Scientist: The target is a bacterial carboxymuconolactone decarboxylase-like domain-containing protein: MSYDIDEEKMAAGAAIVEKLGLLSKANPSLGDDLRAHTLQALFGTIWTRDGLELQQRSLITLTTLIALNREHELVLHFRGARNLGIDRATIEEVILHVAHYAGWPVAITASGVLDTVWKEMDEEMTQ

The starting minibinder is: GPTSGMTPAEREKYERRERQAADLVRVIAKLQAESGGDEDNEAMIRILKLVLDRMYARNAQAEREAAQ

Computed backbone of the complex, before any changes:
């Protein structure tokens, strides 16, 4: 791996990703450099900044992914939002709001993904 | 103790690395306990172990410097 590791930022990033429940959900074809960069630069550097709380950062992430119609990433980040304690009603308000700025089809898609993710996570809790 | 010869700033860094290392140990153990053989889990475990080893090495060096 040729990526220049800052171990404190890497450890902070790993802690964030663990709180989101996403450590084992990454794309298996992701190379070591991009995996390390994602942990360090995104999660260890951006998500750890004081200016927004984790839940606020999660809602911003969801809004962006909904507007861009990124269904695979929405699955991950709906799970992350639930793991951060954001309730379904709050996420439904986000979807409703985004419908009026990014269009109804992306909002309808996001609503379907949310329902699937919530059912899957509910089933995991009964095991 | 191991930090008695450190400045307050050095002690703060040492203690932060200790807390972060403890978090990494827990995270690695959690990943190892999930179904083994997942290629993505192995790649993540490898990276996190490298980070953990470097954090231990930094604190070991800090202890040596404080003992001098």
């Amino acid at each position: 791996m040729s990526y220049d590791i800052d171990e404190e930022k890497m450890a902070a990033g790993a802690a964030i990703v663990e709180k989101l429940g996403l450590l084992s959900k990454a794309n298996p074809s992701l190379g070591d450099d991009l995996r390390a960069h994602t942990l360090q630069a995104l999660f260890g550097t951006i998500w750890t900044r004081d200016g927004l709380e984790l839940q606020q950062r999660s809602l911003i992430t969801l809004t962006t992914l909904i507007a861009l119609n990124r269904e695979h990433e929405l699955v991950l980040h709906f799970r992350g939002a639930r793991n951060l304690g954001i309730d379904r009603a709050t996420i439904e308000e986000v979807i409703l709001h985004v419908a009026h700025y990014a269009g109804w089809p992306v909002a309808i898609t996001a609503s379907g993904v949310l329902d699937t993710v919530w059912k899957e996570m509910d089933e995991e809790m009964t095991q | 103790g191991p930090t008695s010869g450190m400045t307050p700033a050095e002690r703060e860094k040492y203690e932060r690395r200790e807390r972060q290392a403890a978090d990494l140990v827990r995270v690695i153990a959690k990943l190892q306990a999930e179904s083994g053989g997942d290629e993505d889990n192995e790649a993540m475990i490898r990276i996190l172990k490298l980070v953990l080893d470097r954090m231990y090495a930094r604190n070991a060096q800090a202890e040596r410097e404080a003992a001098q």

Colleague: All structures and binding outcomes here are computed predictions, not measurements.

Scientist: Gain, loss or no change from editing binder glutamine 20 to leucine and leucine 31 to tyrosine?

Colleague: A large predicted loss. In the starting design, our reference, Gln20 hydrogen-bonds to target Glu8's backbone, and Leu31 rests against target Leu23 and Ser24. The variant cannot be placed reliably, so the cause is uncertain.

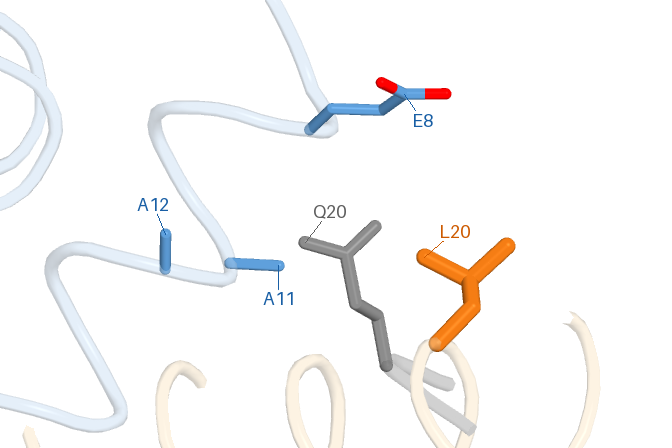
Glutamine 20 to leucine, overlaid on the reference pose, with the old side chain gray, the new orange, and target Glu8, Ala11 and Ala12 blue. The close-ups each come from a single predicted structure, whose polar contacts are dashed; the text goes by what most predictions agree on, which may be fewer bonds.

Scientist: Is arginine 17 to lysine with arginine 26 to asparagine an upgrade?

Colleague: No, a predicted sideways move. Lys17 keeps the positive charge and the salt bridge to target Glu8. Asn26 gives up the bridge to target Glu18, which appears dispensable.

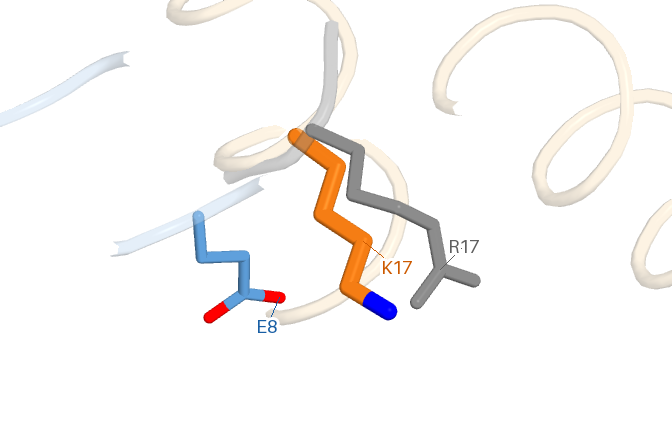
Arginine 17 to lysine, beside target Glu8.

Scientist: Is the effect of leucine 31 to lysine and aspartate 40 to phenylalanine positive, negative or null?

Colleague: Strongly negative for predicted affinity. Lys31 keeps target Leu23 but loses Ser24, and Phe40 cannot form aspartate's salt bridge with target Arg35. Placing a charge against the target's nonpolar Leu23 may be costly.

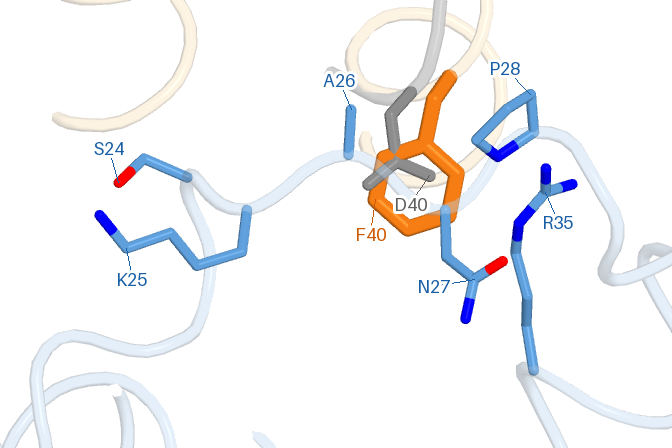
Aspartate 40 to phenylalanine, near target Lys25, Asn27 and Arg35.

Scientist: Would leucine 48 to methionine and methionine 55 to arginine hurt binding?

Colleague: Yes, they're predicted to hurt badly. Met48 makes fuller contact with target Ala14, but Arg55 only grazes target Glu7, where methionine lay against Glu7 and Ala11. Binder Arg54 also loses its bridge to that glutamate, perhaps through crowding of positive charges.

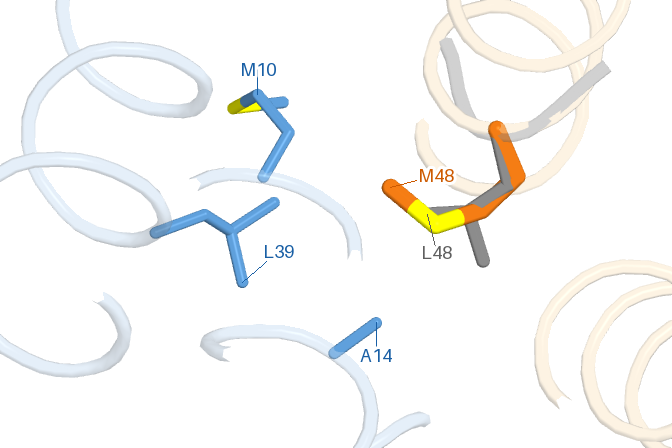
Leucine 48 to methionine, near target Met10, Ala14 and Leu39.

Scientist: Tell me whether arginine 54 to serine with arginine 58 to alanine raises, lowers or preserves binding.

Colleague: It lowers predicted binding. Both arginines form salt bridges with target Glu7. Ser54 substitutes a hydrogen bond and Ala58 has no lasting contact, suggesting that charge pairing matters here.

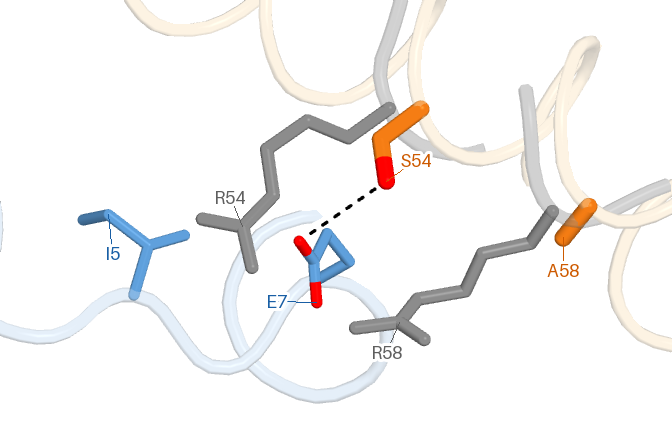
Arginine 54 to serine and arginine 58 to alanine, near target Ile5 and Glu7.

Scientist: True or false: arginine 16 to tyrosine with leucine 48 to glycine would favor binding.

Colleague: False; predicted binding falls sharply. Tyr16 touches target Glu8 without arginine's salt bridge. Leu48 only brushes the target, but flexible glycine may destabilize the binder's second helix, where Arg54 loses its bridge to target Glu7.

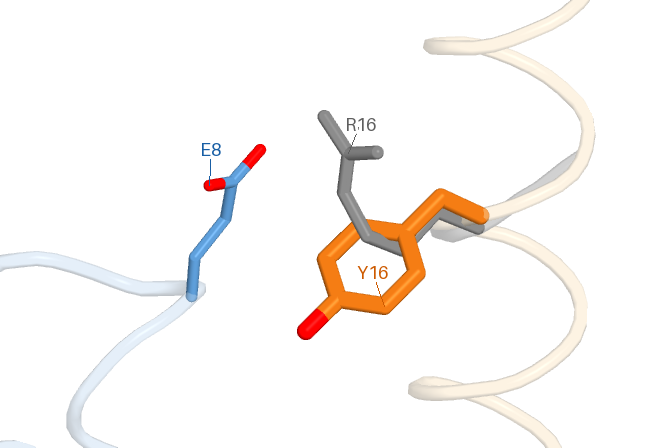
Arginine 16 to tyrosine, beside target Glu8.

Scientist: Gain, loss or no change from isoleucine 47 to histidine and arginine 58 to tyrosine?

Colleague: A predicted loss. The more polar His47 keeps target Met1 but trades Arg35 for Asp32. Tyr58 replaces a salt bridge to target Glu7 with a hydrogen bond. Either edit could be responsible.

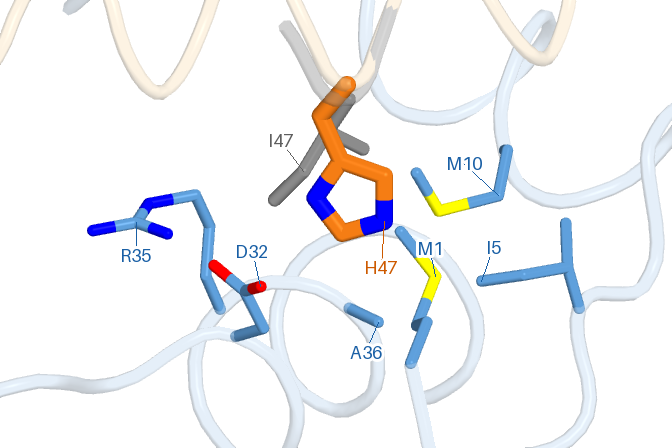
Isoleucine 47 to histidine, near target Met1, Asp32 and Arg35.

Scientist: Does glutamine 20 to alanine with arginine 26 to isoleucine upgrade the reference?

Colleague: No, expected binding is about level. Ala20 loses the hydrogen bond to target Glu8's backbone, and Ile26 the bridge to target Glu18. Neither polar contact from the binder's first helix seems essential.

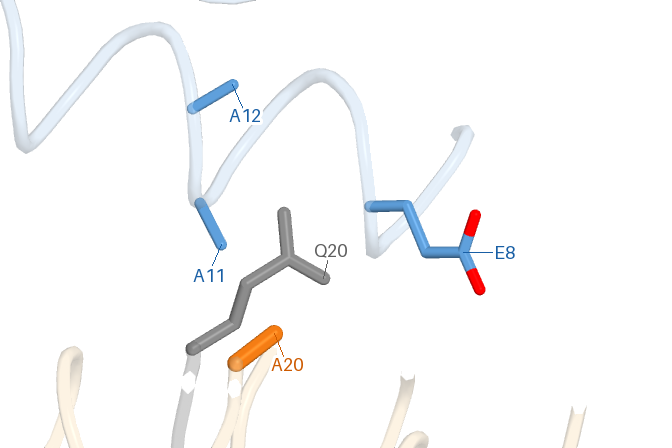
Glutamine 20 to alanine, near target Glu8, Ala11 and Ala12.

Scientist: Is alanine 43 to asparagine with methionine 44 to tryptophan positive, negative or null for affinity?

Colleague: Null, as modelled. Asn43 settles against target Arg35, which alanine only skims. Trp44 keeps target Leu23 and Arg35 and adds Ala26 and Leu39. The bulk fits, but the added contacts bring no evident benefit.

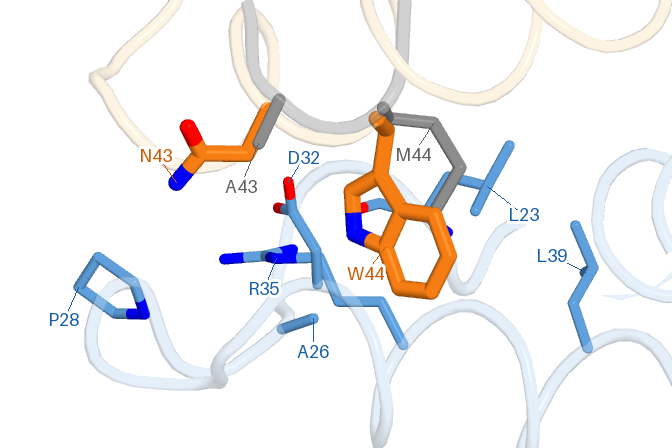
Methionine 44 to tryptophan and alanine 43 to asparagine, near target Leu23, Ala26, Arg35 and Leu39.

Scientist: Would asparagine 41 to isoleucine and isoleucine 47 to leucine hurt?

Colleague: No, they're predicted to help, and this design becomes the reference. Ile41 rests on target Ser24, which asparagine hardly reaches. Leu47 keeps target Met1 and Arg35 and adds Met10 and Ala36. Better nonpolar fit at either position could explain the gain.

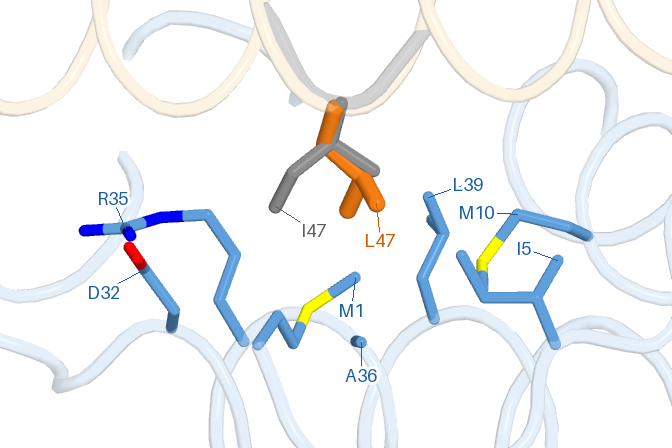
Isoleucine 47 to leucine, near target Met1, Met10, Arg35 and Ala36.

Scientist: Does glutamine 32 to arginine with leucine 50 to methionine raise, lower or preserve binding?

Colleague: It preserves predicted binding. Binder position 32 has no stable contact either way. Met50 keeps target Ile5 and adds Met1, while binder Arg17 loses target Glu8, so the changes may offset.

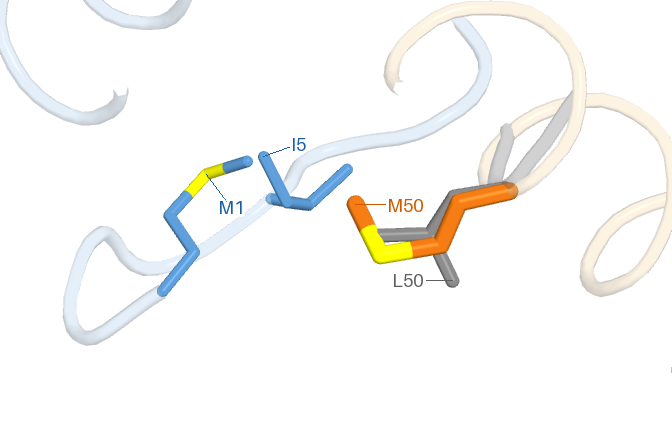
Leucine 50 to methionine, beside target Met1 and Ile5.

Scientist: True or false: arginine 17 to asparagine with methionine 44 to aspartate would favor binding.

Colleague: False; computed binding is about the same. Asn17 loses target Glu8, while Asp44 exchanges packing against target Leu23 and Arg35 for a salt bridge with that arginine. Binder Lys30 also pairs with target Glu18, possibly compensating.

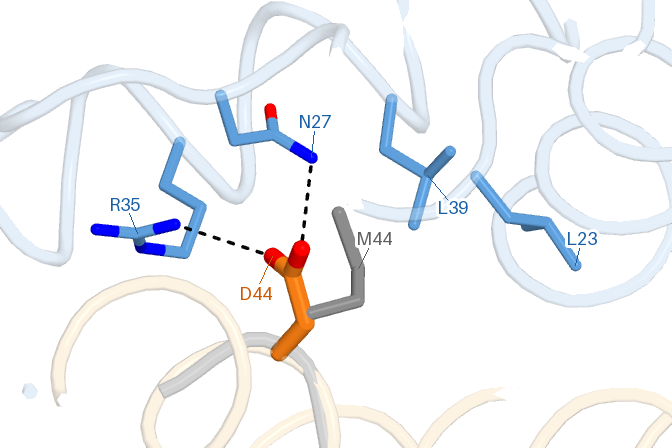
Methionine 44 to aspartate, near target Leu23 and Arg35.

Scientist: Gain, loss or no change from arginine 16 to tyrosine and arginine 54 to valine?

Colleague: A large predicted loss. Tyr16 forfeits the salt bridge to target Glu8, and Val54 the one to target Glu7, along with the Ile5 contact. This acidic patch probably prefers positive partners.

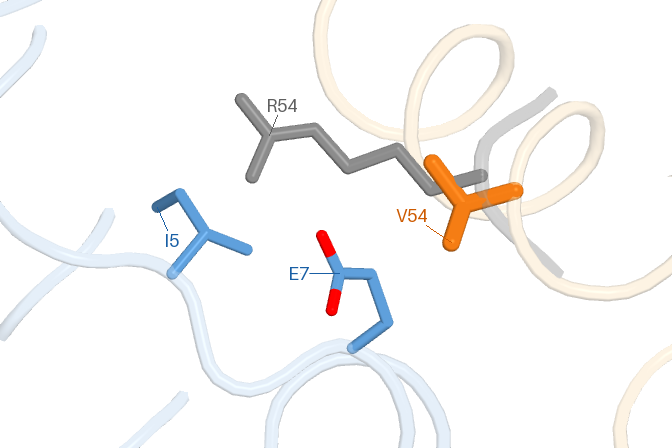
Arginine 54 to valine, near target Ile5 and Glu7.

Scientist: Is aspartate 40 to asparagine with methionine 55 to leucine an upgrade?

Colleague: Yes, a predicted upgrade, and both edits join the reference. Asn40 keeps target Pro28 but loses the Arg35 bridge and Ser29 backbone bond. Leu55 keeps target Glu7 but loses Ala11. These contacts don't explain the gain.

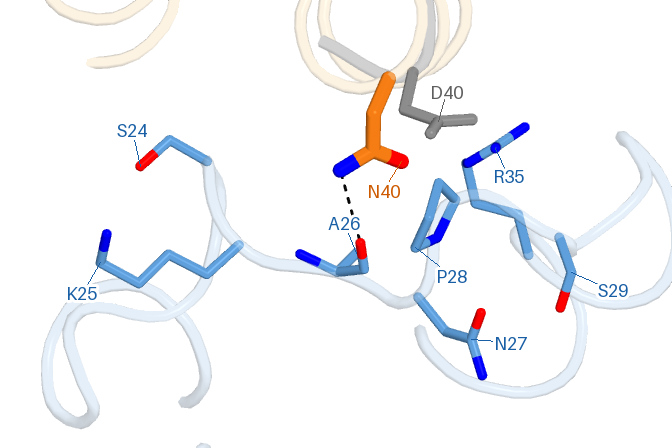
Aspartate 40 to asparagine, near target Pro28, Ser29 and Arg35.

Scientist: Is the effect of leucine 31 to glutamate and arginine 54 to asparagine positive, negative or null?

Colleague: Strongly negative in the prediction, with no trustworthy bound structure. I can only infer that glutamate poorly replaces leucine against target Leu23 and Ser24, or that asparagine lacks arginine's reach toward target Ile5 and Glu7.

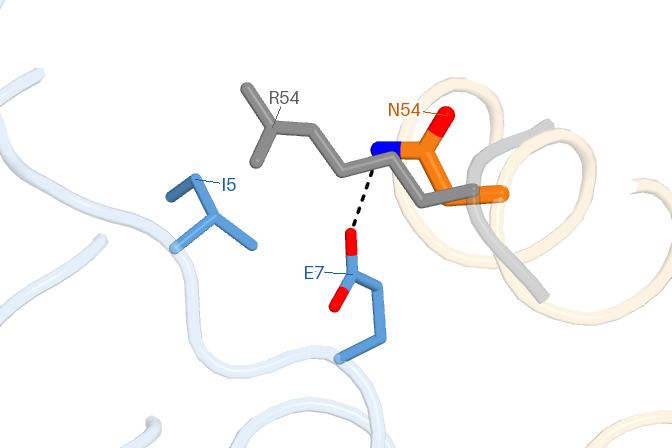
Arginine 54 to asparagine, with target Ile5 and Glu7.

Scientist: Would arginine 17 to lysine and leucine 47 to tryptophan hurt?

Colleague: Yes, they're expected to hurt greatly. Lys17 retains its bridge to target Glu8 and is tolerated in an earlier design, so suspicion falls on Trp47. It trades target Met1 for Asp32, and its rings may be too bulky here.

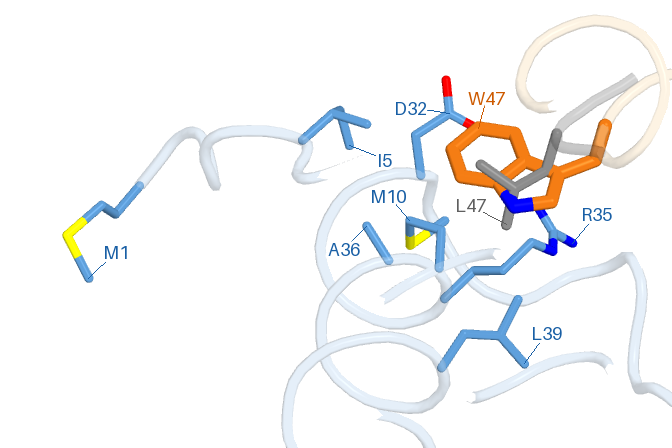
Leucine 47 to tryptophan, near target Met1, Met10, Asp32 and Arg35.

Scientist: Does methionine 44 to glutamine with arginine 58 to methionine raise, lower or preserve binding?

Colleague: It lowers modelled binding. Gln44 swaps packing for a hydrogen bond to target Leu23's backbone, and Met58 touches target Glu7 without a salt bridge. Since position 44 tolerates quite different residues, the missing charge seems the likelier cause.

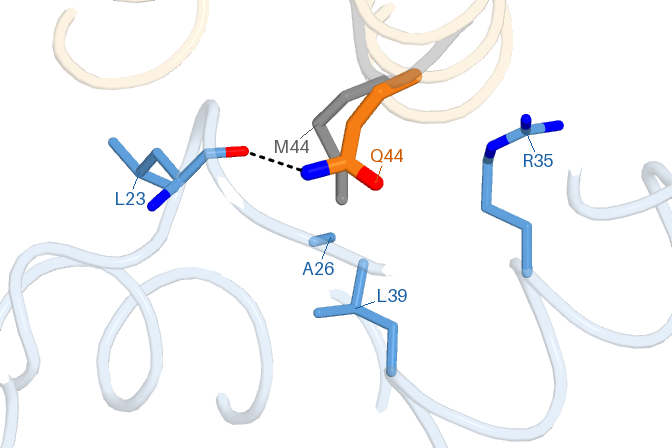
Methionine 44 to glutamine, near target Leu23 and Arg35.

Scientist: True or false: valine 27 to methionine with asparagine 40 to glycine would favor binding.

Colleague: True, by prediction, and both edits are kept. Val27 contacts only target Glu18, whereas the longer Met27 also reaches target Ala14, Ala15 and Leu23. Gly40 merely skirts the target's Pro28 loop, where asparagine rests. Methionine's wider coverage is a plausible cause, though no design isolates it.

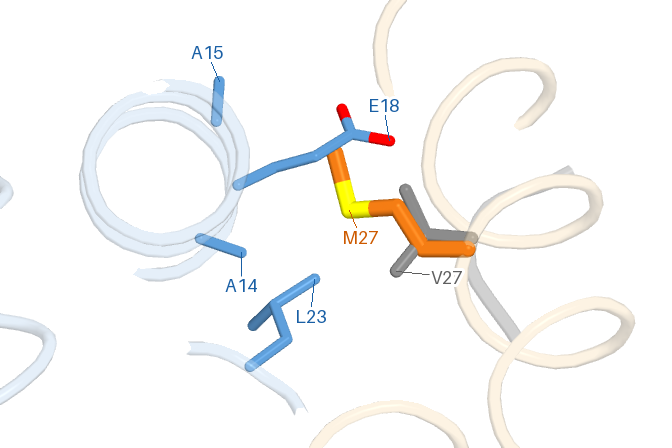
Valine 27 to methionine, near target Ala14, Ala15, Glu18 and Leu23.

Scientist: Which design is best overall?

Colleague: The one carrying Met27, Gly40, Ile41, Leu47 and Leu55, with a confidently modelled interface and far better predicted binding than the start: GPTSGMTPAEREKYERRERQAADLVRMIAKLQAESGGDEGIEAMIRLLKLVLDRLYARNAQAEREAAQ

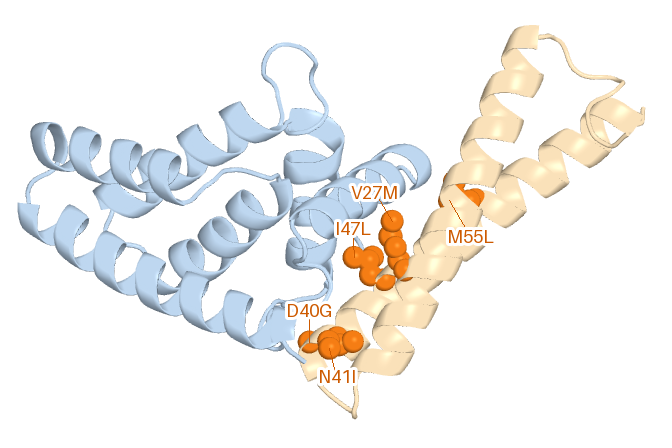
The final complex, with the target pale blue, the binder pale orange and side chains that differ from the start as orange spheres.

Scientist: What does this target want from a binder?

Colleague: The predictions favor well-fitted nonpolar side chains flanked by positive charge, though paired edits blur individual credit. On the binder's first helix, Met27 and Leu31 cover the target's Ala14, Ala15 and Leu23 region. On the second, Ile41 meets target Ser24, Leu47 fits among target Met1, Met10, Ala36 and Leu39, and Val51 and Leu55 lie along the target helix bearing Glu7. Binder Arg54 and Arg58 pair with that glutamate, and every design replacing either fares worse.

Binder positions 17, 26 and 44 are more forgiving, and position 40 needs no negative charge. The predictions caution against charged residues or tyrosine at 31, aromatic rings at 47, and the combinations containing Tyr16, Gly48 or Arg55.